# Shaping a nanobody against a DUF433 protein

The target is a DUF433 domain-containing protein from Cyanobacteriota, possibly a single domain of it.

Target sequence: MNKRTQLLEVIAALPEELVDQALNYVQMLQHPIQITPGVCGGQARIRNTRIPLWTLVSYRQQGAPDEELLANYPGLTAEDLSAAWHYYEQNPEQIDQEIAQDDLV

Starting nanobody: EVQLVESGGGLVKPGGSLRLSCAASGRTIRYDNVAWFRQAPGKEREFVSAIKNRGSTHYADSVKGRFTISRDNAKNSLYLQMNSLRAEDTAVYYCAASKLGGDSRQPESYDYWGQGTLVTVSS

Here is the predicted structure of the unmutated complex.
Amino acid sequence: MNKRTQLLEVIAALPEELVDQALNYVQMLQHPIQITPGVCGGQARIRNTRIPLWTLVSYRQQGAPDEELLANYPGLTAEDLSAAWHYYEQNPEQIDQEIAQDDLV
Amino acid sequence: EVQLVESGGGLVKPGGSLRLSCAASGRTIRYDNVAWFRQAPGKEREFVSAIKNRGSTHYADSVKGRFTISRDNAKNSLYLQMNSLRAEDTAVYYCAASKLGGDSRQPESYDYWGQGTLVTVSS
């Protein structure tokens, strides 16, 4: 019945060679927007993909509906887009700066 | 499957004009960085022009004032109007699109490429 206790027991019993993989997966579930030095230039990205958040935000700002984004980026989900929009609302200056910088190069 | 197909190349005399077209399928490119590159025999592929995600345009110095890049969103197509053509413009012209952004002048920034269309400027 207590799923949290089951999860802890499964993790505690994991072979050591699987621990890094499991940790990465749990981090992605908790934080669908990832920032990793050296990946996408340290820019926010969707989960473990190389899709920068600013790219999706820029499409949306230009009127792209979610359905078109999902079609253009197979492998993204509606939940990924919701997380991206929420992140942008919390970090608008960061993302707007990244959009502006791409336009210059 | 994403495809870019160039057309409009041909033989033209110096001072003439050509309009190249690039039709995209399998992806909406209206929000992508899109570009033209060219490659003359024995030379490396070089940047010609780009339209960035937000609509700004960039040109190689050698084509500024003579070439105009444009995009038709309804036709999912990219164009290059080439005026005042010179012999040194002779090359295979390639259409390219990038879904992730990046430096418009670097071929490595582009995920999709066409097969090219030949432009020959000769007397």

The target's site is mostly helical. It combines a largely nonpolar patch (I51, W54, T55, Y59, Y73), polar neighbours (S58, Q61, Q62, E68, N72) and an acidic tail running from D102 to V105.

Every structure and outcome here is computed, and none is measured. Numbering is sequential along each chain and follows no antibody scheme. Each step changes the binder's current lead, initially the starting nanobody, and is judged against it.

## Step 1

What happens with R30Y+G101M+S104L?

Prediction: The modelled interface deteriorates sharply, leaving no reliable placement. Binder R30 and G101 only graze the target beforehand, whereas S104 hydrogen-bonds to the backbone of target V105. Leucine lacks serine's hydroxyl, but no change can be blamed alone.

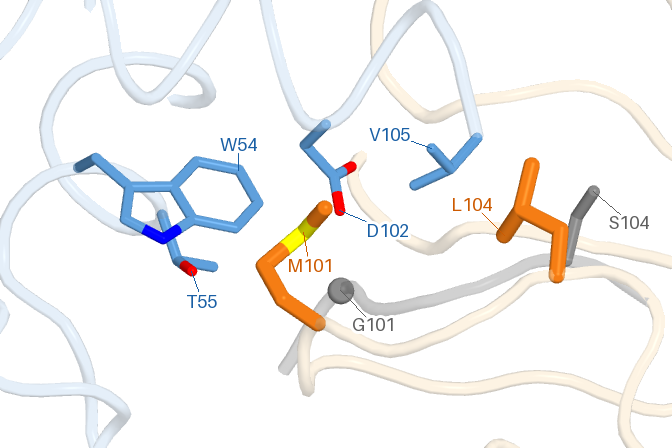
G101M+S104L laid onto the earlier pose near target W54 and V105, with old side chains gray, new ones orange and target residues blue. Dashes in these pictures mark polar contacts in a single prediction; the text follows the consensus of the predictions, so the two can differ.

## Step 2

How does Y31F+N33D+N53F+R54Y fare?

Prediction: It scores far below the lead and finds no dependable pose. In the lead's CDR2, N53 hydrogen-bonds to target S58 and Q62, and R54 to target S58 and Q61. Aromatic rings may fit this polar network poorly.

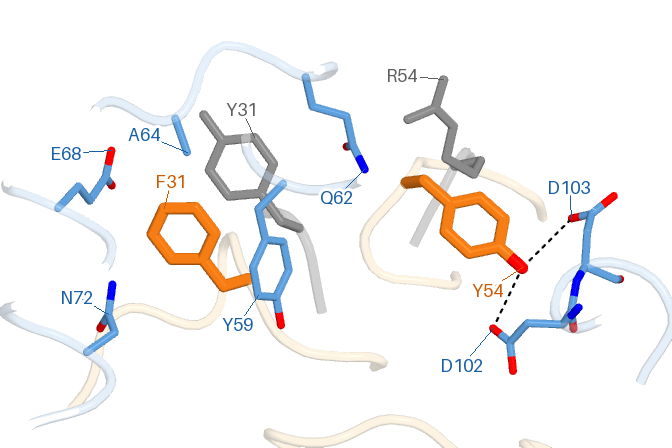
R54Y+Y31F near target Y59, Q62 and D103.

## Step 3

What does K52W do?

Prediction: It is predicted to be severely damaging. Binder K52 forms a salt bridge and a hydrogen bond with target D102. With tryptophan the pose becomes uncertain, plausibly because a bulky neutral ring cannot complement the acidic tail.

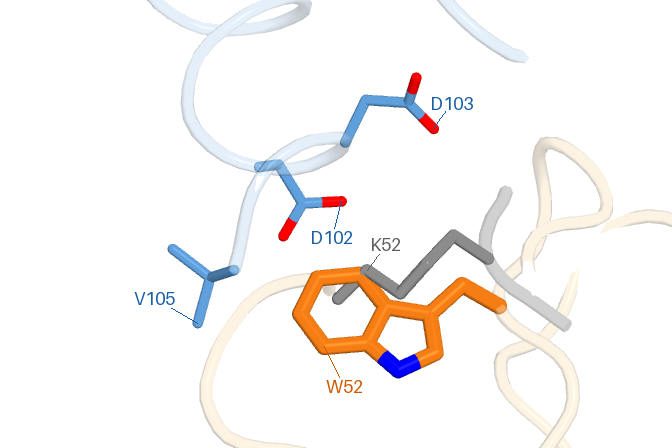
K52W beside target D102, D103 and V105.

## Step 4

And N33S+S98G+G101A+S104V?

Prediction: This greatly underperforms in silico, with no trustworthy placement. Of the replaced residues, only S104 has firm contacts, with target V105, so the contacts offer little explanation.

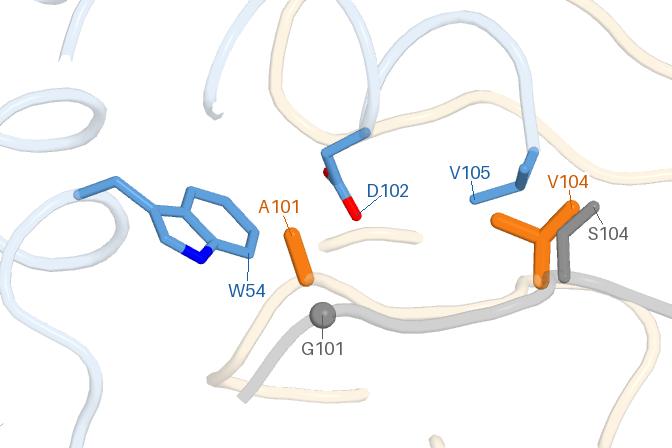
G101A+S104V near target W54, D102 and V105.

## Step 5

What follows from H58R in CDR2?

Prediction: The modelled interface improves, and this becomes the current lead. Arginine keeps histidine's hydrogen bond to the backbone of target D103 but gives up packing against target L104, and other CDR2 contacts fade too. The contacts do not explain the gain, though positive charge may suit the acidic tail.

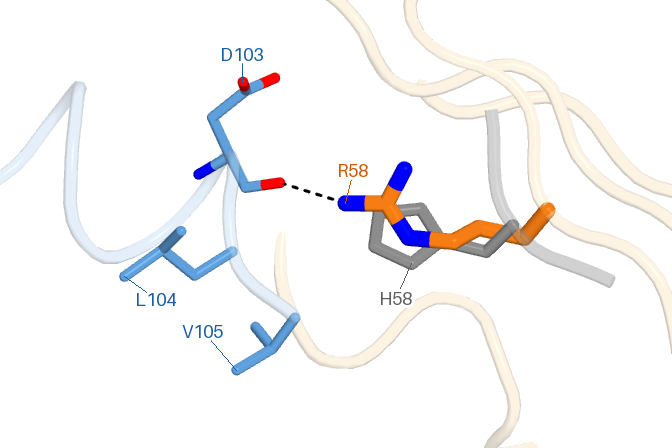
H58R beside target D103, L104 and V105.

## Step 6

Where does D32T+R54K+R58E take the design?

Prediction: Predicted binding is much weaker, and the pose is unresolved. All the original residues make hydrogen bonds: D32 to target Y59, R54 to target S58 and Q61, and R58 to target D103. Lysine has fewer donors than arginine, and the tail may repel glutamate.

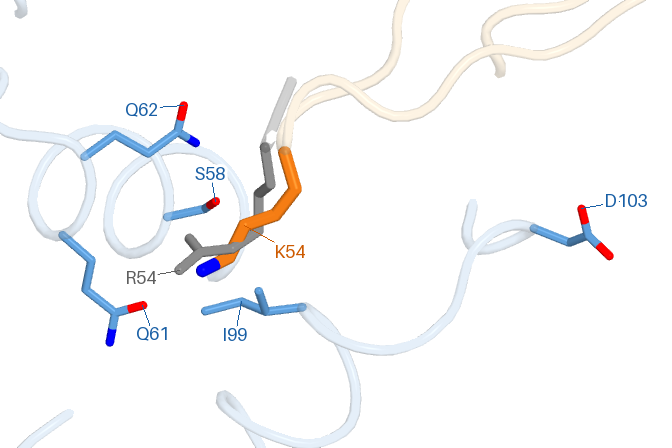
R54K near target S58, Q61 and I99.

## Step 7

What about R27I+Y31T+N53F+S104Y?

Prediction: It scores far below the lead, without a credible pose. The changes remove the binder Y31 ring from target Y59, Q62 and A64, along with hydrogen-bonding side chains in every CDR. Any of these losses could matter.

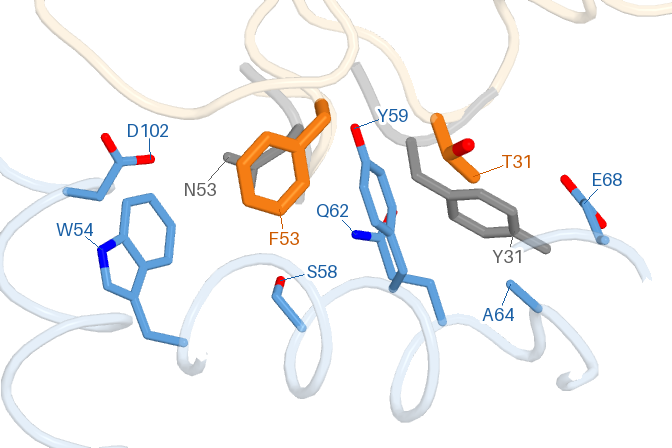
N53F+Y31T near target S58, Y59 and Q62.

## Step 8

How does the design respond to R30Q+D32G+G101L?

Prediction: It outperforms the lead in silico, and all three changes carry forward. Where glycine hardly reached the target, CDR3's L101 now nestles against target W54, T55 and Y59. In CDR1, Q30 has no lasting contact, position 32 loses its hydrogen bond to target Y59, and R27 takes over target E68 from T28, forming a salt bridge. Nonpolar burial by leucine may drive the gain, but its effect is not isolated.

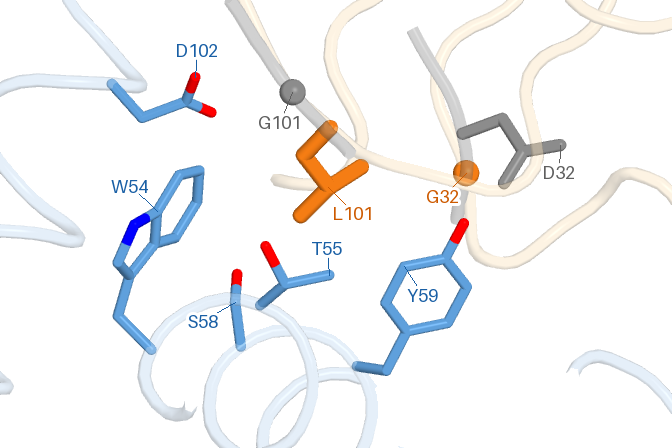
G101L+D32G near target W54, T55 and Y59.

## Step 9

What is the effect of L100I?

Prediction: The modelled interface deteriorates. Leucine at this CDR3 position rests against target I51 and Y73, while isoleucine keeps only Y73. Branching nearer the backbone probably spoils the reach toward I51.

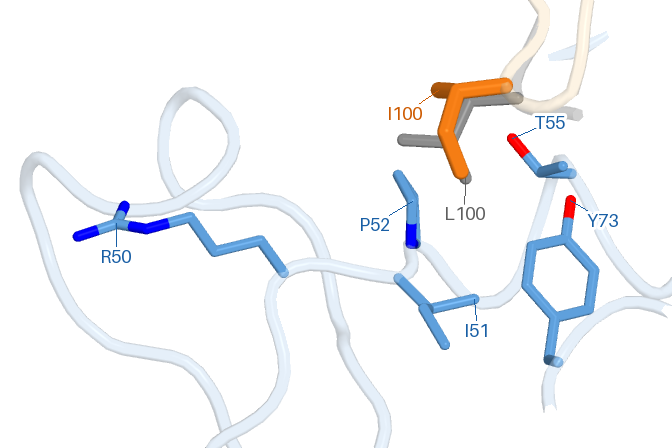
L100I beside target I51 and Y73.

## Step 10

What comes of N53F+S56G+L101A+G102Y?

Prediction: The set is predicted to be very damaging, and no clear pose emerges. Phenylalanine cannot reproduce binder N53's hydrogen bond to target S58, and alanine is probably too short to cover target W54, T55 and Y59.

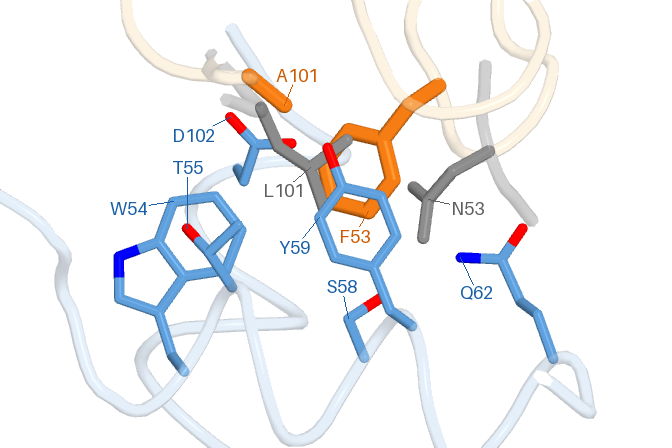
N53F+L101A near target W54, S58 and Y59.

## Step 11

How does Y31Q+R54W+S56Y compare?

Prediction: It scores far below the lead, and the binder sits differently. Binder W54 occupies Y31's former surface around target Y59, Q62 and A64, abandoning arginine's contacts with target I99 and D103. Binder Q31 moves to target A71 and N72, and Y56 meets target Q62. These new contacts apparently do not compensate.

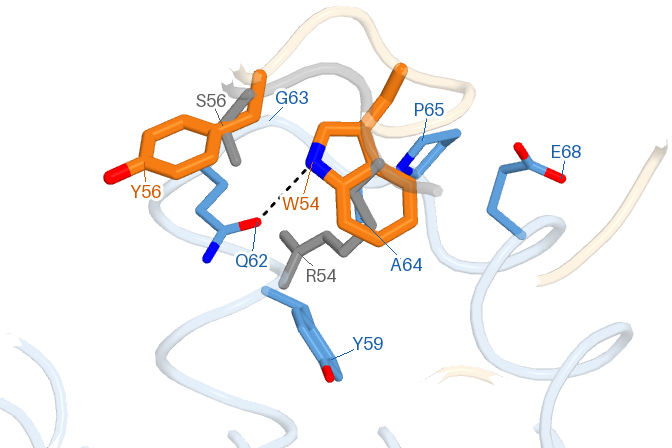
R54W+S56Y near target Y59, Q62 and A64, with the old binder laid onto the new pose.

## Step 12

What should we expect from T28N+S56D+R58G+S104D?

Prediction: Predicted binding is far weaker. Binder D56 puts negative charge beside target D103, positions 58 and 104 lose their hydrogen bonds to the tail, and R27 loses its salt bridge to target E68. Repulsion and lost bonds probably both contribute.

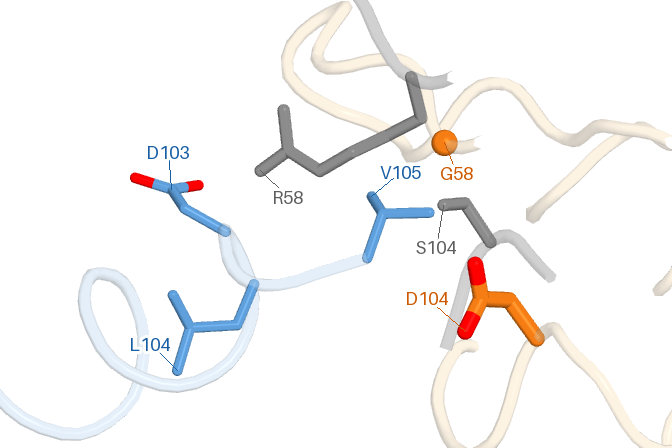
R58G+S104D beside target D103, L104 and V105.

## Step 13

And if we make Y31I+N53F+K99R+L101A?

Prediction: The variant underperforms heavily in silico and cannot be placed reliably. The lead's Y31, K99 and L101 all meet target Y59, so trimming positions 31 and 101 may strip the packing around that ring.

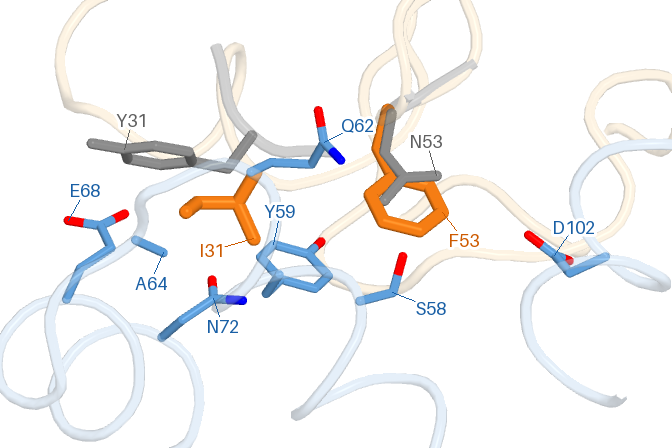
Y31I+N53F laid onto the earlier pose near target S58, Y59 and Q62.

## Step 14

What does G32L+N53L+L101I+D103Y bring?

Prediction: The modelled interface deteriorates greatly, leaving the pose in doubt. Leucine lacks binder N53's amide for bonding to target S58, and isoleucine may fit target W54, T55 and Y59 differently. Binder D103, which lies against target V105, also gains bulk.

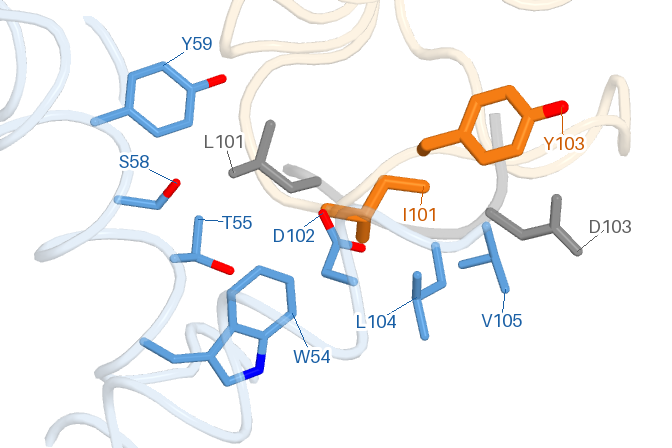
L101I+D103Y laid onto the earlier pose near target W54, Y59 and V105.

## Step 15

How does N53D+G102L+S104R+R105Q turn out?

Prediction: It scores far below the lead, with no settled placement. Aspartate adds charge where binder N53 bonds to target S58, and leucine may crowd the backbone hydrogen bond from binder G102 to target D102.

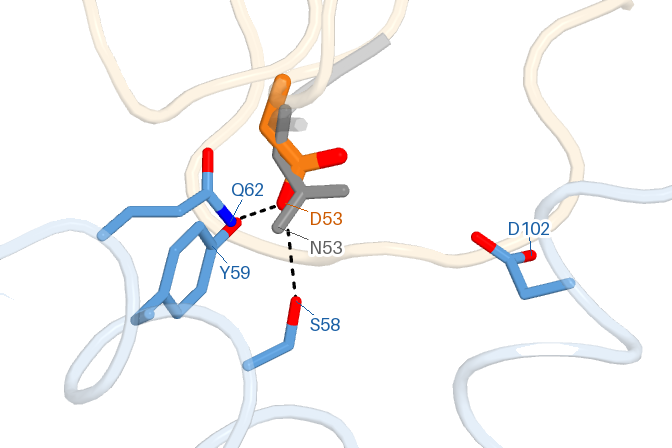
N53D near target S58, Q62 and D102.

## Step 16

What does Q106I do alone?

Prediction: It is predicted to be tolerated, scoring about level, and the lead is unchanged. Neither side chain at this CDR3 position consistently reaches the target.

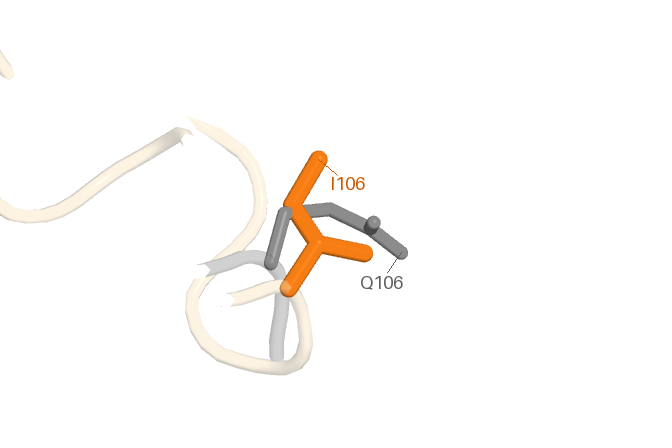
Q106I, with no target residue close enough to draw.

## Step 17

What results from N33D+S98K+S104I+Q106I?

Prediction: The combination is predicted to be advantageous and becomes the lead. Binder D33 and I106 make no lasting contact, K98 only brushes target Y59, and I104 gives up serine's hydrogen bonds to target V105. Elsewhere, binder Y31 reaches target P65, and N53 and R54 add contacts with target S58, while K52 loses its salt bridge and K99 some contacts. The gain may be indirect, as the changed residues' contacts do not explain it.

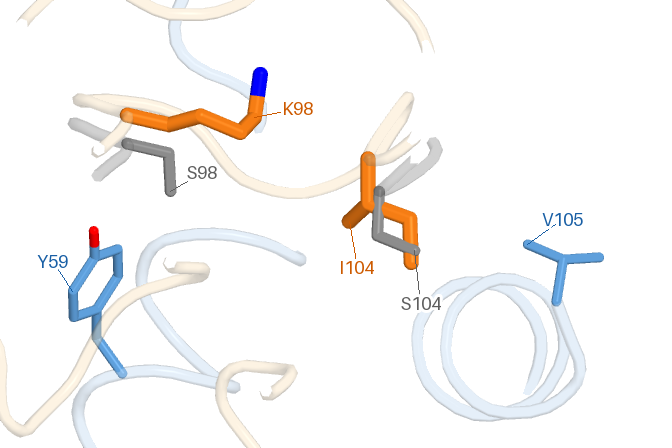
S104I+S98K near target Y59 and V105.

## What this target wants

The best design carries H58R, R30Q+D32G+G101L and N33D+S98K+S104I+Q106I. It scores far above the start, with a confidently predicted interface.

Final nanobody: EVQLVESGGGLVKPGGSLRLSCAASGRTIQYGDVAWFRQAPGKEREFVSAIKNRGSTRYADSVKGRFTISRDNAKNSLYLQMNSLRAEDTAVYYCAAKKLLGDIRIPESYDYWGQGTLVTVSS

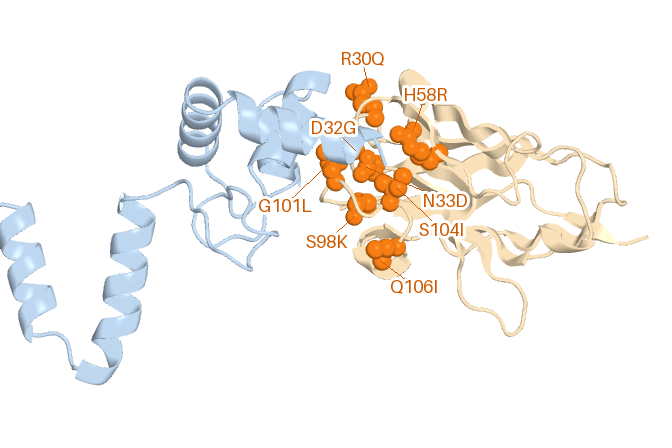
The final complex, with the target pale blue, the binder pale orange and side chains that differ from the start as orange spheres.

The predictions favor well-shaped hydrophobic side chains on the nonpolar patch: binder L100 against target I51 and Y73, and L101 against target W54, T55 and Y59. The backbone of binder K99 hydrogen-bonds to both tyrosines. In CDR1, aromatic Y31 covers target Y59 and Q62 through P65, while R27 pairs with target E68.

In CDR2 they favor polar and positive side chains: N53 at target S58, R54 at target S58 and Q61, and K52 and R58 at the tail's backbone, joined there by CDR3's R105.

Single changes argue against tryptophan at binder position 52 and isoleucine at 100. With less certainty, because these changes come in groups, the predictions also disfavor replacing binder Y31, N53 or R54, shortening L101, or placing acidic side chains at 56 and 58, facing the acidic tail.